Client: My target is a SipL SPOCS domain-containing protein from Clostridium: MKDYNIAVNGLTASEKVSRNLRNIPHSKIEQSNILRLSYMPYEVSKILSVNIGISIKTFKKTKLDKGCKVNIIGFRNIDINYLASDSDKEVHELKYKIPFSTELSYNYNDIKVKNVYVPVDKLQLKILDPKQLILETRVYVAPVVL

The starting binder is an antibody Fv: VH: QVQLQESGPGLVKPSETLSLTCTVSGFSVIFHGWHWVRQAPGKGLEWLGVILNGEYIYYNTPFTSRLTISVDTSKNQFSLKLSSVTAADTAVYYCARTLFMKLDHWGQGTLVTVSS VL: EIVLTQSPDFQSVTPKEKVTITCRASQSVGNYLHWYQQKPDQSPKLLIKHATTLESGIPSRFSGSGSGTDFTLTINSLEAEDAATYYCQQTYSQPYTFGQGTKLEIK

Folding the sequences together gives this model.
């Protein structure tokens, strides 16, 4: 009945993100992406659900004169289920792999990055027109260091 | 911080083209949405159009034939051109940014008067 | 296009009172409804995003409610600095229209 009832999976509650990142160096990435329908003969009538997952491509420490920096490259993996018309009950799927990158600086050079914590606490997906969607995400990136 | 600043002539003659530029600092214009909104003296806010992600442009219906929105990535600016202006186009013109489909940052506004 | 109709157009209110401003959409906009405050000779400022969420830095006396077609902005204990014009805007569908505005004056 309501068009704004899209099931969103893969988010971390903002309160939990804030608690987990307290006193931890991190980046905040707010991005907008236009998603085009590819290879689909159908237009988007209704979005049913979106799943977001994170995969890390690389994280790399670079030594500086004072301290170091860590460069992180990863992807937002987006799976969308949608209907092509109001009367059609056939669910269609779209998949996107959307890059992100960031850099953090540290004042000391003897860190070792074990892994990277990348919570997503906000996602919006909306139909712009029948062949284009707008995806907006808020992602945090925090290297886990020893 | 994201900051927006409108610039352009404050006076435009009838039938000519109104041209404004919004200079953006603190963020790149090739991301998010960049809107033009105007307000005639003593009137409400009127949405003119948007450029999304430096590429996708949508105009308010009455302006489709007269309005052009463009981006200059090298200067981190986006612009408005409104052709064939009349006194009815006298207004304060605002540029604004959208993120998560709301206008969270606004320029100061610039008054453009259409007069002989 | 989606028309937003605000009520009232104008209201004169005593400080510390509760003020309610409504916005009715001509069709459902979900939660893509936002409230802005514009003080005289200033740019609009975002108050409430997505119908109910307070923008960072906005005093807690402001709140928003509603979804779909009927929306309300509430100011629980009005202060003198709240004298302004208030606008709703929908961003559900282009064109992203504004309501006509509600002017508040404070005695």
């Amino acid at each position: 009945m309501k068009d704004y009832n899209i099931a969103v999976n893969g988010l971390t509650a903002s309160e939990k993100v804030s608690r987990n990142l307290r006193n931890i160096p991190h980046s905040k990435i707010e991005q907008s992406n236009i998603l085009r329908l590819s290879y689909m003969p159908y237009e988007v009538s209704k979005i049913l659900s979106v799943n977001i997952g994170i995969s890390i491509k690389t994280f790399k420490k670079t030594k500086l004169d004072k301290g170091c920096k860590v460069n992180i490259i990863g992807f937002r993996n987006i799976d969308i289920n949608y209907l092509a018309s109001d009367s059609d009950k056939e669910v269609h799927e779209l998949k996107y792999k959307i890059p992100f990158s960031t850099e953090l600086s540290y004042n000391y050079n003897d860190i070792k990055v074990k892994n990277v914590y990348v919570p997503v606490d906000k996602l919006q997906l909306k139909i712009l027109d029948p062949k284009q969607l707008i995806l907006e995400t808020r992602v945090y990136v925090a290297p886990v260091v020893l | 911080q994201v900051q927006l600043q409108e610039s352009g002539p404050g006076l435009v003659k009838p039938s000519e083209t109104l041209s404004l530029t919004c200079t953006v600092s603190g963020f790149s214009v090739i991301f998010h949405g960049w809107h033009w909104v105007r307000q005639a003296p003593g009137k409400g806010l009127e949405w003119l159009g948007v450029i999304l992600n430096g590429e996708y442009i949508y105009y308010n219906t009455p302006f489709t034939s007269r309005l052009t929105i463009s981006v200059d990535t090298s200067k981190n600016q986006f612009s408005l051109k409104l052709s064939s202006v009349t006194a009815a186009d006298t207004a304060v013109y605002y540029c604004a940014r959208t993120l998560f489909m709301k206008l969270d940052h606004w320029g100061q506004g610039t008054l453009v008067t259409v007069s002989s | 296009e989606i028309v937003l109709t605000q009520s009232p157009d104008f209201q004169s209110v005593t400080p510390k009172e509760k003020v309610t401003i409504t916005c009715r959409a001509s069709q459902s906009v979900g939660n893509y409804l936002h409230w802005y405050q514009q003080k005289p000779d200033q740019s609009p400022k975002l108050l409430i995003k997505h119908a109910t969420t307070l923008e960072s830095g906005i005093p807690s006396r402001f709140s928003g409610s509603g979804s779909g077609t009927d929306f309300t902005l509430t100011i629980n204990s009005l202060e003198a600095e709240d004298a302004a014009t208030y606008y709703c805007q929908q961003t559900y569908s282009q064109p992203y229209t504004f309501g006509q505005g509600t002017k508040l004056e404070i005695k």

How does it sit?

Consultant: It lies across the target's strands. I'll mark heavy and light chain residues H: and L:, numbered sequentially along each chain, and leave target residues unprefixed. H:H32 meets E30, Q31 and S32, while CDR-H2 covers I34 and L128. H:F100 rests against K122, Q124, E136 and T137, and the light chain reaches Q124 and K126. All structures and binding effects here are a model's plausible guesses, not measurements.

Client: Is H:F31N a gain-of-affinity mutation?

Consultant: Yes, predicted affinity improves greatly, and this mutant becomes the baseline. Neither residue at this CDR-H1 position keeps a steady target contact, although L:Y32 gains a hydrogen bond to Q124. A small polar residue may suit the spot better, but the contacts don't explain so large a gain.

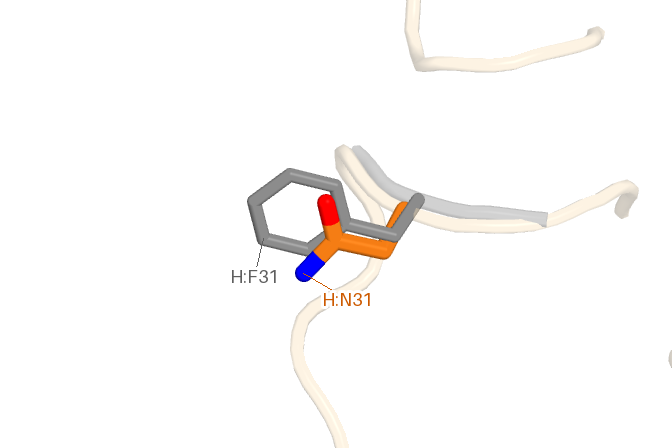
H:F31N, with the old side chain gray and the new one orange; target residues, blue in close-ups, are too distant to appear here. Here and below, any dashes link polar atoms that lie close in one sampled model; some don't hold up in repeat predictions, and the text doesn't count them.

Client: Judge the H:F100E mutant: does binding drop?

Consultant: Yes, predicted binding drops sharply. The CDR-H3 phenylalanine lies against K122, Q124, E136 and T137, whereas the glutamate mutant can't be placed reliably. Losing the ring and bringing a negative charge near E136 are both plausible causes.

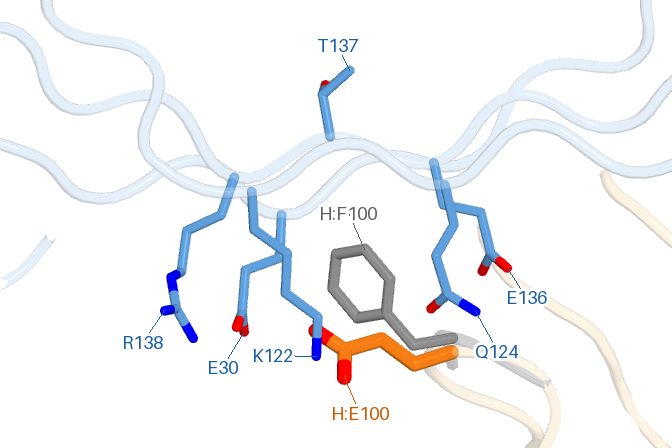
H:F100E laid onto the baseline pose, with target K122, Q124, E136 and T137.

Client: In which direction does H:H32S push binding?

Consultant: Nowhere; predicted binding stays about level, so histidine remains. Its hydrogen bond to the E30 backbone goes, and serine only grazes target S32. However, H:N31 picks up that backbone and H:N53 gains a bond to S32, which may compensate.

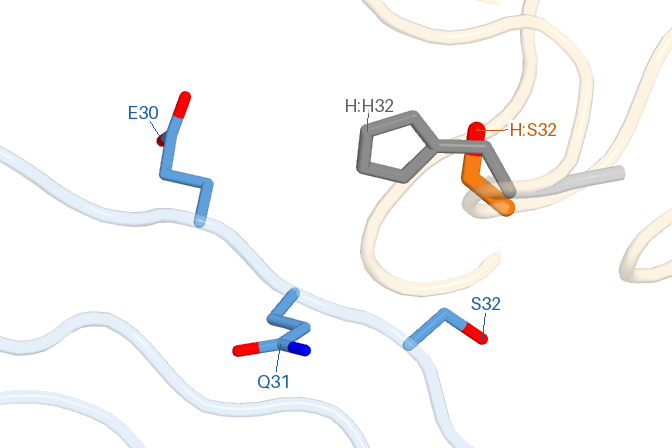
H:H32S beside target E30, Q31 and S32.

Client: If we introduce H:N53F/L:T91V, should we expect improvement?

Consultant: No, expect a steep decline. H:N53 in CDR-H2 hydrogen-bonds to the S32 backbone and touches I34, while L:T91 in CDR-L3 just brushes K126. The mutant's pose is uncertain. Phenylalanine's side chain cannot make that bond, but either mutation could be responsible.

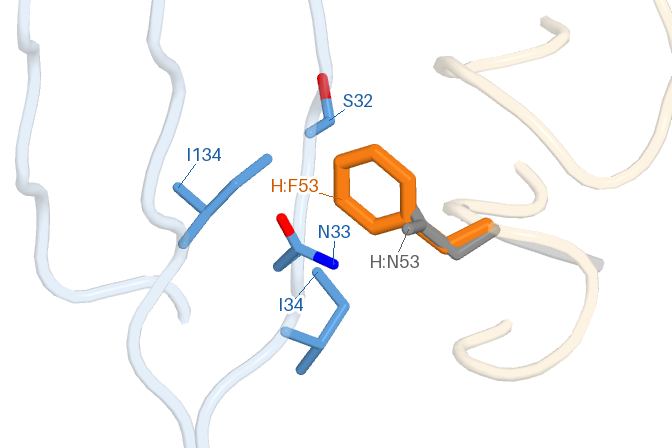
H:N53F laid onto the baseline pose, with target S32, N33, I34 and I134.

Client: Does H:F100L/L:Y32K gain affinity?

Consultant: No, it greatly reduces predicted affinity, and no dependable pose emerges. It removes the H:F100 ring from the strands, along with the CDR-L1 tyrosine that bonds to Q124 and leans on K126. Lysine might also repel K126, though the two mutations' effects can't be separated.

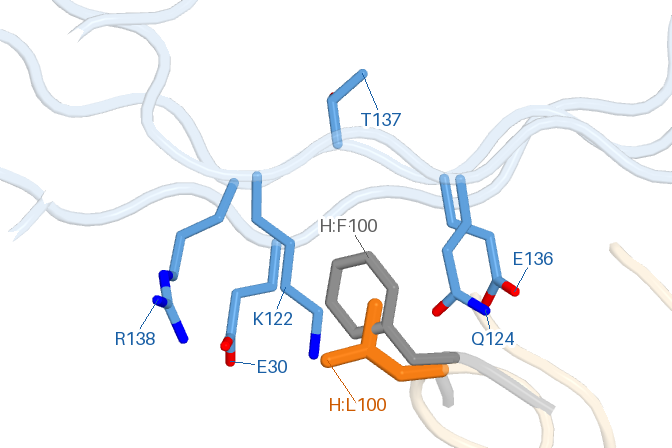
H:F100L laid onto the baseline pose, with target K122, Q124, E136 and T137.

Client: Judge H:F27V/H:L99Y: does binding drop?

Consultant: No, predicted binding climbs, and both mutations enter the baseline. In CDR-H1, H:F27 only skims E30, and valine has no steady contact. In CDR-H3, H:Y99 keeps leucine's contact with E30, adds E136 and hydrogen-bonds to the T137 backbone. H:N31 also gains bonds to Q31 and the E30 backbone, which H:H32 releases. Neither mutation can take the credit alone.

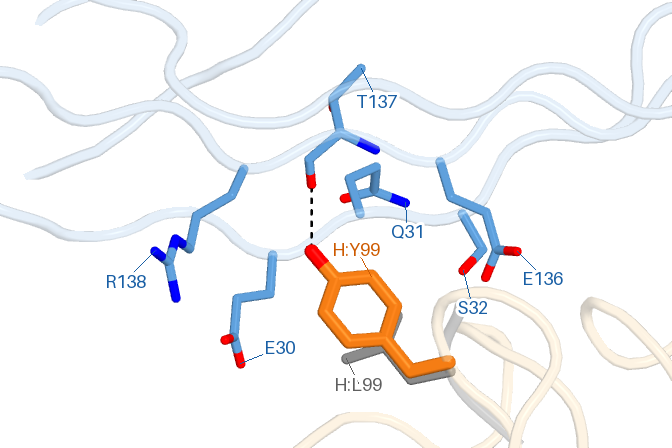
H:L99Y with target E30, E136 and T137.

Client: Which way does L:T91D push binding?

Consultant: Far downward, in the prediction. Threonine hardly reaches K126, while aspartate bonds to it through its own backbone, and L:Y32 loses its packing against Q124. These contacts don't account for the fall; partly burying a charge may be costly.

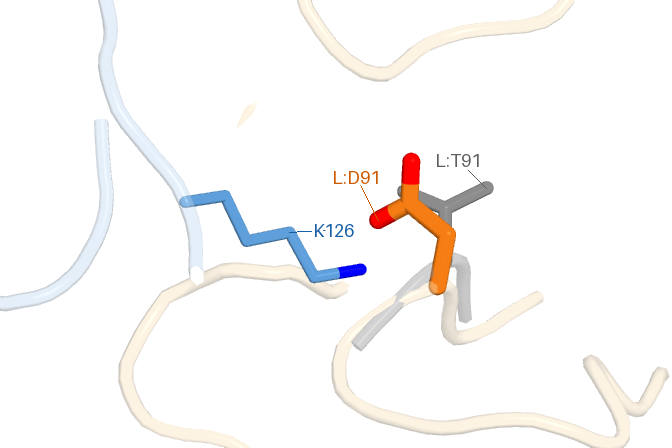
L:T91D near target K126.

Client: If we introduce H:L52F, should the binder improve?

Consultant: Yes, improvement is expected, and this becomes the baseline. The CDR-H2 leucine touches L128, whereas phenylalanine spans L128 and I134. The larger ring probably covers this hydrophobic patch more fully. Elsewhere, H:Y58 settles against D129 and L:Y92 against Y4.

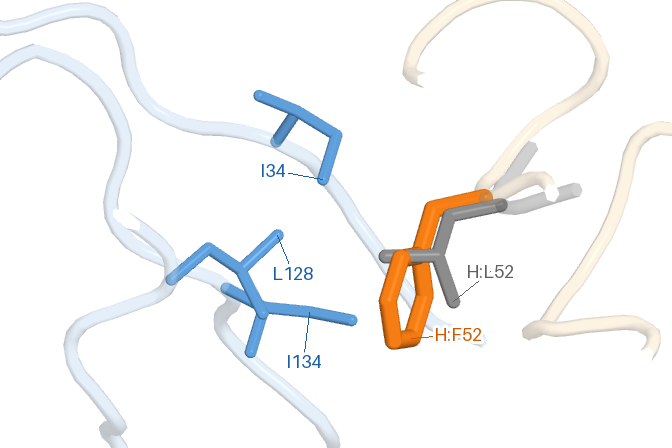
H:L52F with target I34, L128 and I134.

Client: Is the reversion H:Y99L a gain-of-affinity mutation?

Consultant: No, predicted affinity is essentially unchanged, and tyrosine stays. Leucine keeps E30 but gives up E136 and the T137 backbone bond, so those extras seem dispensable here. That hints that H:F27V contributes to the earlier paired gain, although the baseline now differs.

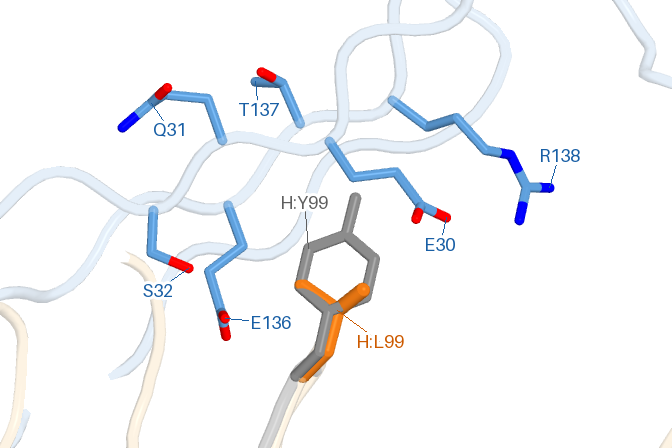
H:Y99L with target E30, E136 and T137.

Client: Judge H:M101L: does binding drop?

Consultant: No, it holds steady in the prediction, and methionine is retained. Both side chains rest on K126 from CDR-H3, and leucine adds a bond from its backbone to E136. Either hydrophobic residue seems adequate against lysine's long carbon chain.

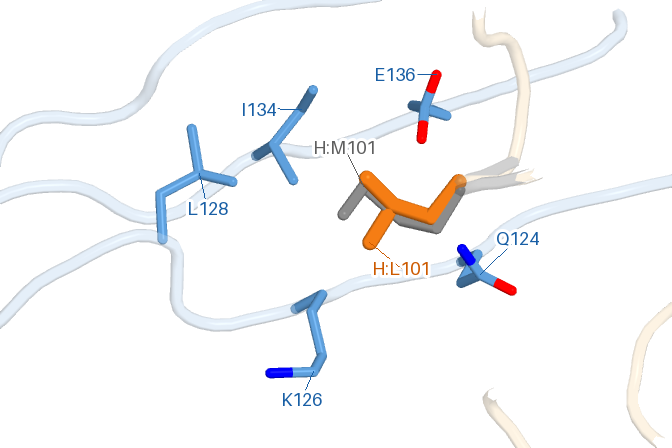
H:M101L with target K126, I134 and E136.

Client: In which direction does H:T98Y push binding?

Consultant: Steeply downward, as modelled. Both residues make only glancing contact with E136. H:R97 gains a salt bridge to E30, but L:Y32 and L:H50 lose contacts with Q124, and H:Y58 its packing on D129. The bulky ring may reshape CDR-H3 and disturb neighbouring loops.

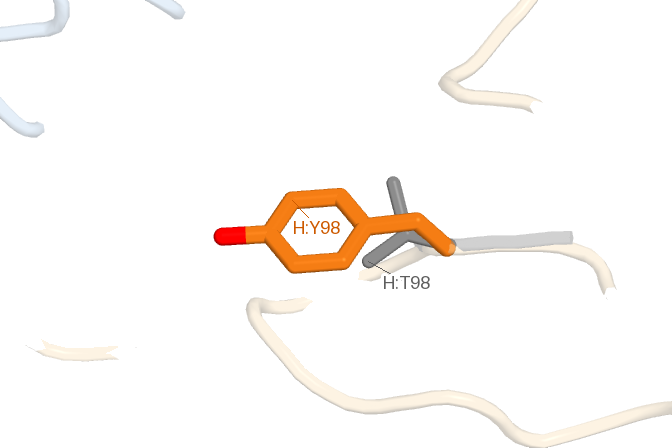
H:T98Y, with no target residue close enough to draw.

Client: Should we expect improvement from L:Y92D?

Consultant: No, expect no meaningful change, so the baseline stands. Both CDR-L3 residues touch Y4 and bond to K126 through their backbone. Aspartate adds salt bridges to K2 and K126 and a hydrogen bond to Y4. The cost of stripping water from those charges may cancel the benefit.

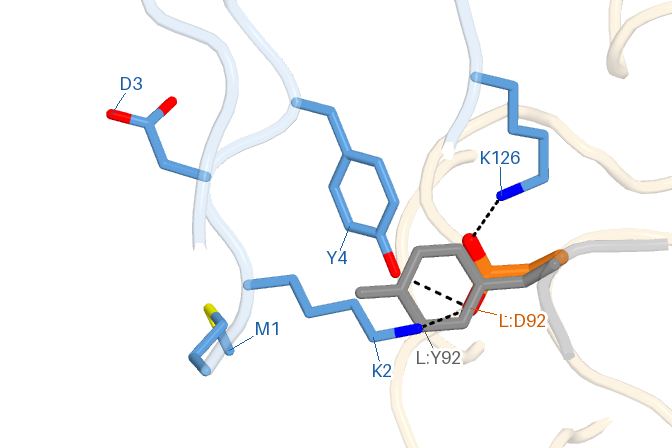
L:Y92D with target K2, Y4 and K126.

Client: Is H:F100W a gain-of-affinity mutation?

Consultant: No, predicted affinity falls a long way. Tryptophan covers the same residues as phenylalanine, but the bond from its backbone to Q124 is missing, as is light chain packing on Q124 and Y4. With glutamate also faring badly, the site appears to need a ring of the right size.

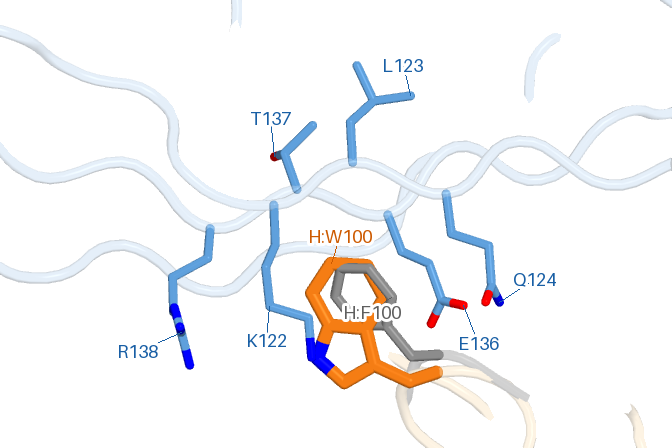
H:F100W with target K122, L123, Q124, E136 and T137.

Client: Judge H:N31L: does binding drop?

Consultant: Yes, computed binding drops. In this baseline, asparagine bonds to the backbones of E30 and S32 and lies against Q31. Leucine only brushes E30 and S32, and L:H50 loses its Q124 bond. Since phenylalanine also trails asparagine, polarity probably helps here.

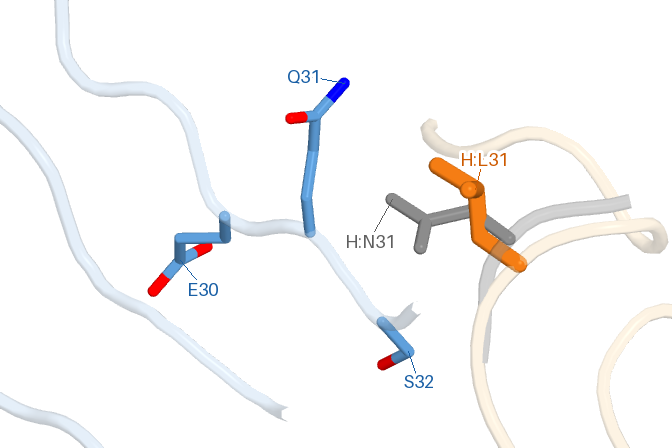
H:N31L beside target E30, Q31 and S32.

Client: Which way does L:Y96W push binding?

Consultant: Downward, by prediction. The CDR-L3 tyrosine grazes L128, while tryptophan makes no lasting contact. CDR-H2 gains contacts with N33 and I34, but H:Y56 loses its R36 bond and L:Y92 its Y4 packing. The larger ring may shift how the loops sit.

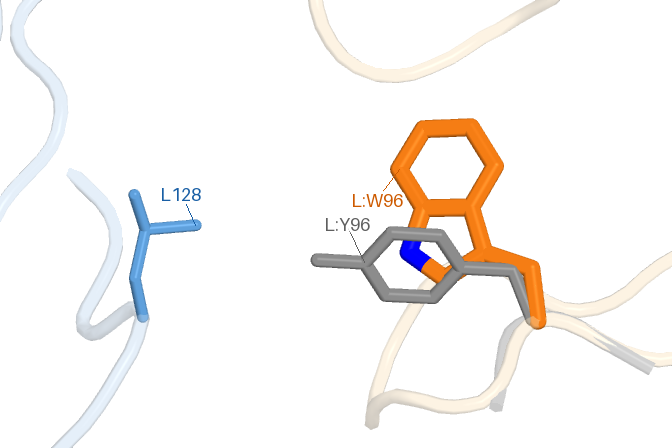
L:Y96W near target L128.

Client: If we introduce H:Y56F, should we expect improvement?

Consultant: No, expect much the same binding, and tyrosine stays. This CDR-H2 ring still lies on I34 and Q132, and packing against R36 replaces the hydrogen bond to it. The hydroxyl therefore seems optional.

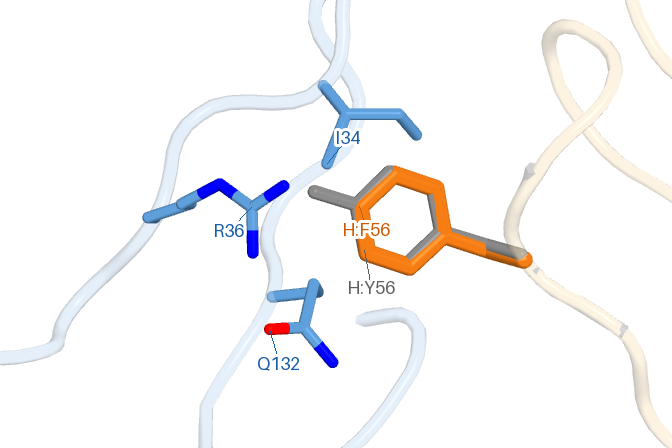
H:Y56F with target I34, R36 and Q132.

Client: Does H:H32Q gain affinity?

Consultant: No, it sharply reduces predicted affinity. Histidine now touches Q31 and bonds to S32. Glutamine instead bonds to the E30 backbone, while H:N31 trades its bonds to the E30 and S32 backbones for a backbone-to-backbone bond with S32. Serine is tolerated in an earlier baseline, so disturbing H:N31 may matter more than losing histidine.

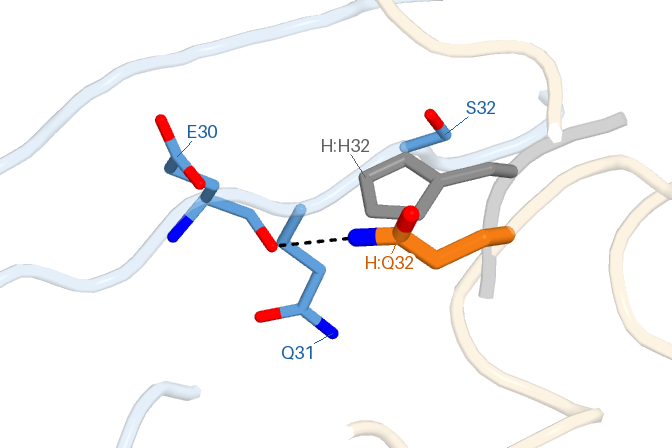
H:H32Q beside target E30, Q31 and S32.

Client: Which design comes out best overall?

Consultant: The one carrying H:F27V/H:F31N/H:L52F/H:L99Y, which has a confidently modelled interface and is predicted to bind far better than the start: VH: QVQLQESGPGLVKPSETLSLTCTVSGVSVINHGWHWVRQAPGKGLEWLGVIFNGEYIYYNTPFTSRLTISVDTSKNQFSLKLSSVTAADTAVYYCARTYFMKLDHWGQGTLVTVSS VL: EIVLTQSPDFQSVTPKEKVTITCRASQSVGNYLHWYQQKPDQSPKLLIKHATTLESGIPSRFSGSGSGTDFTLTINSLEAEDAATYYCQQTYSQPYTFGQGTKLEIK

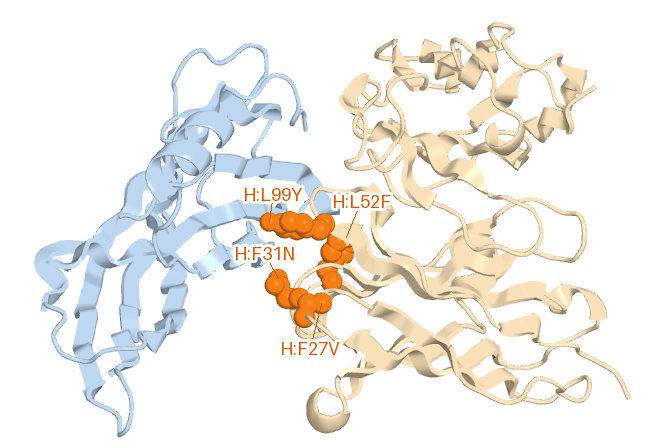
The final complex, with the target pale blue, the binder pale orange and side chains that differ from the start as orange spheres.

Client: What does this target want from a binder?

Consultant: The predictions favor phenylalanine at H:100, against K122, L123, Q124, E136 and T137, and another at H:52, over L128 and I134. They favor asparagine at H:31, where it can bond to the backbones of E30 and S32, with H:H32 beside it. H:N53, H:Y58, L:Y32 and L:H50 supply surrounding contacts, though their individual worth is untested.

There is latitude for tyrosine or leucine at H:99, methionine or leucine at H:101, tyrosine or phenylalanine at H:56, and tyrosine or aspartate at L:92, so extra polar contacts need not help. The predictions argue against glutamate or tryptophan at H:100, hydrophobic residues at H:31, glutamine at H:32, aspartate at L:91, and added bulk at H:98 or L:96, even though those last positions scarcely touch the target.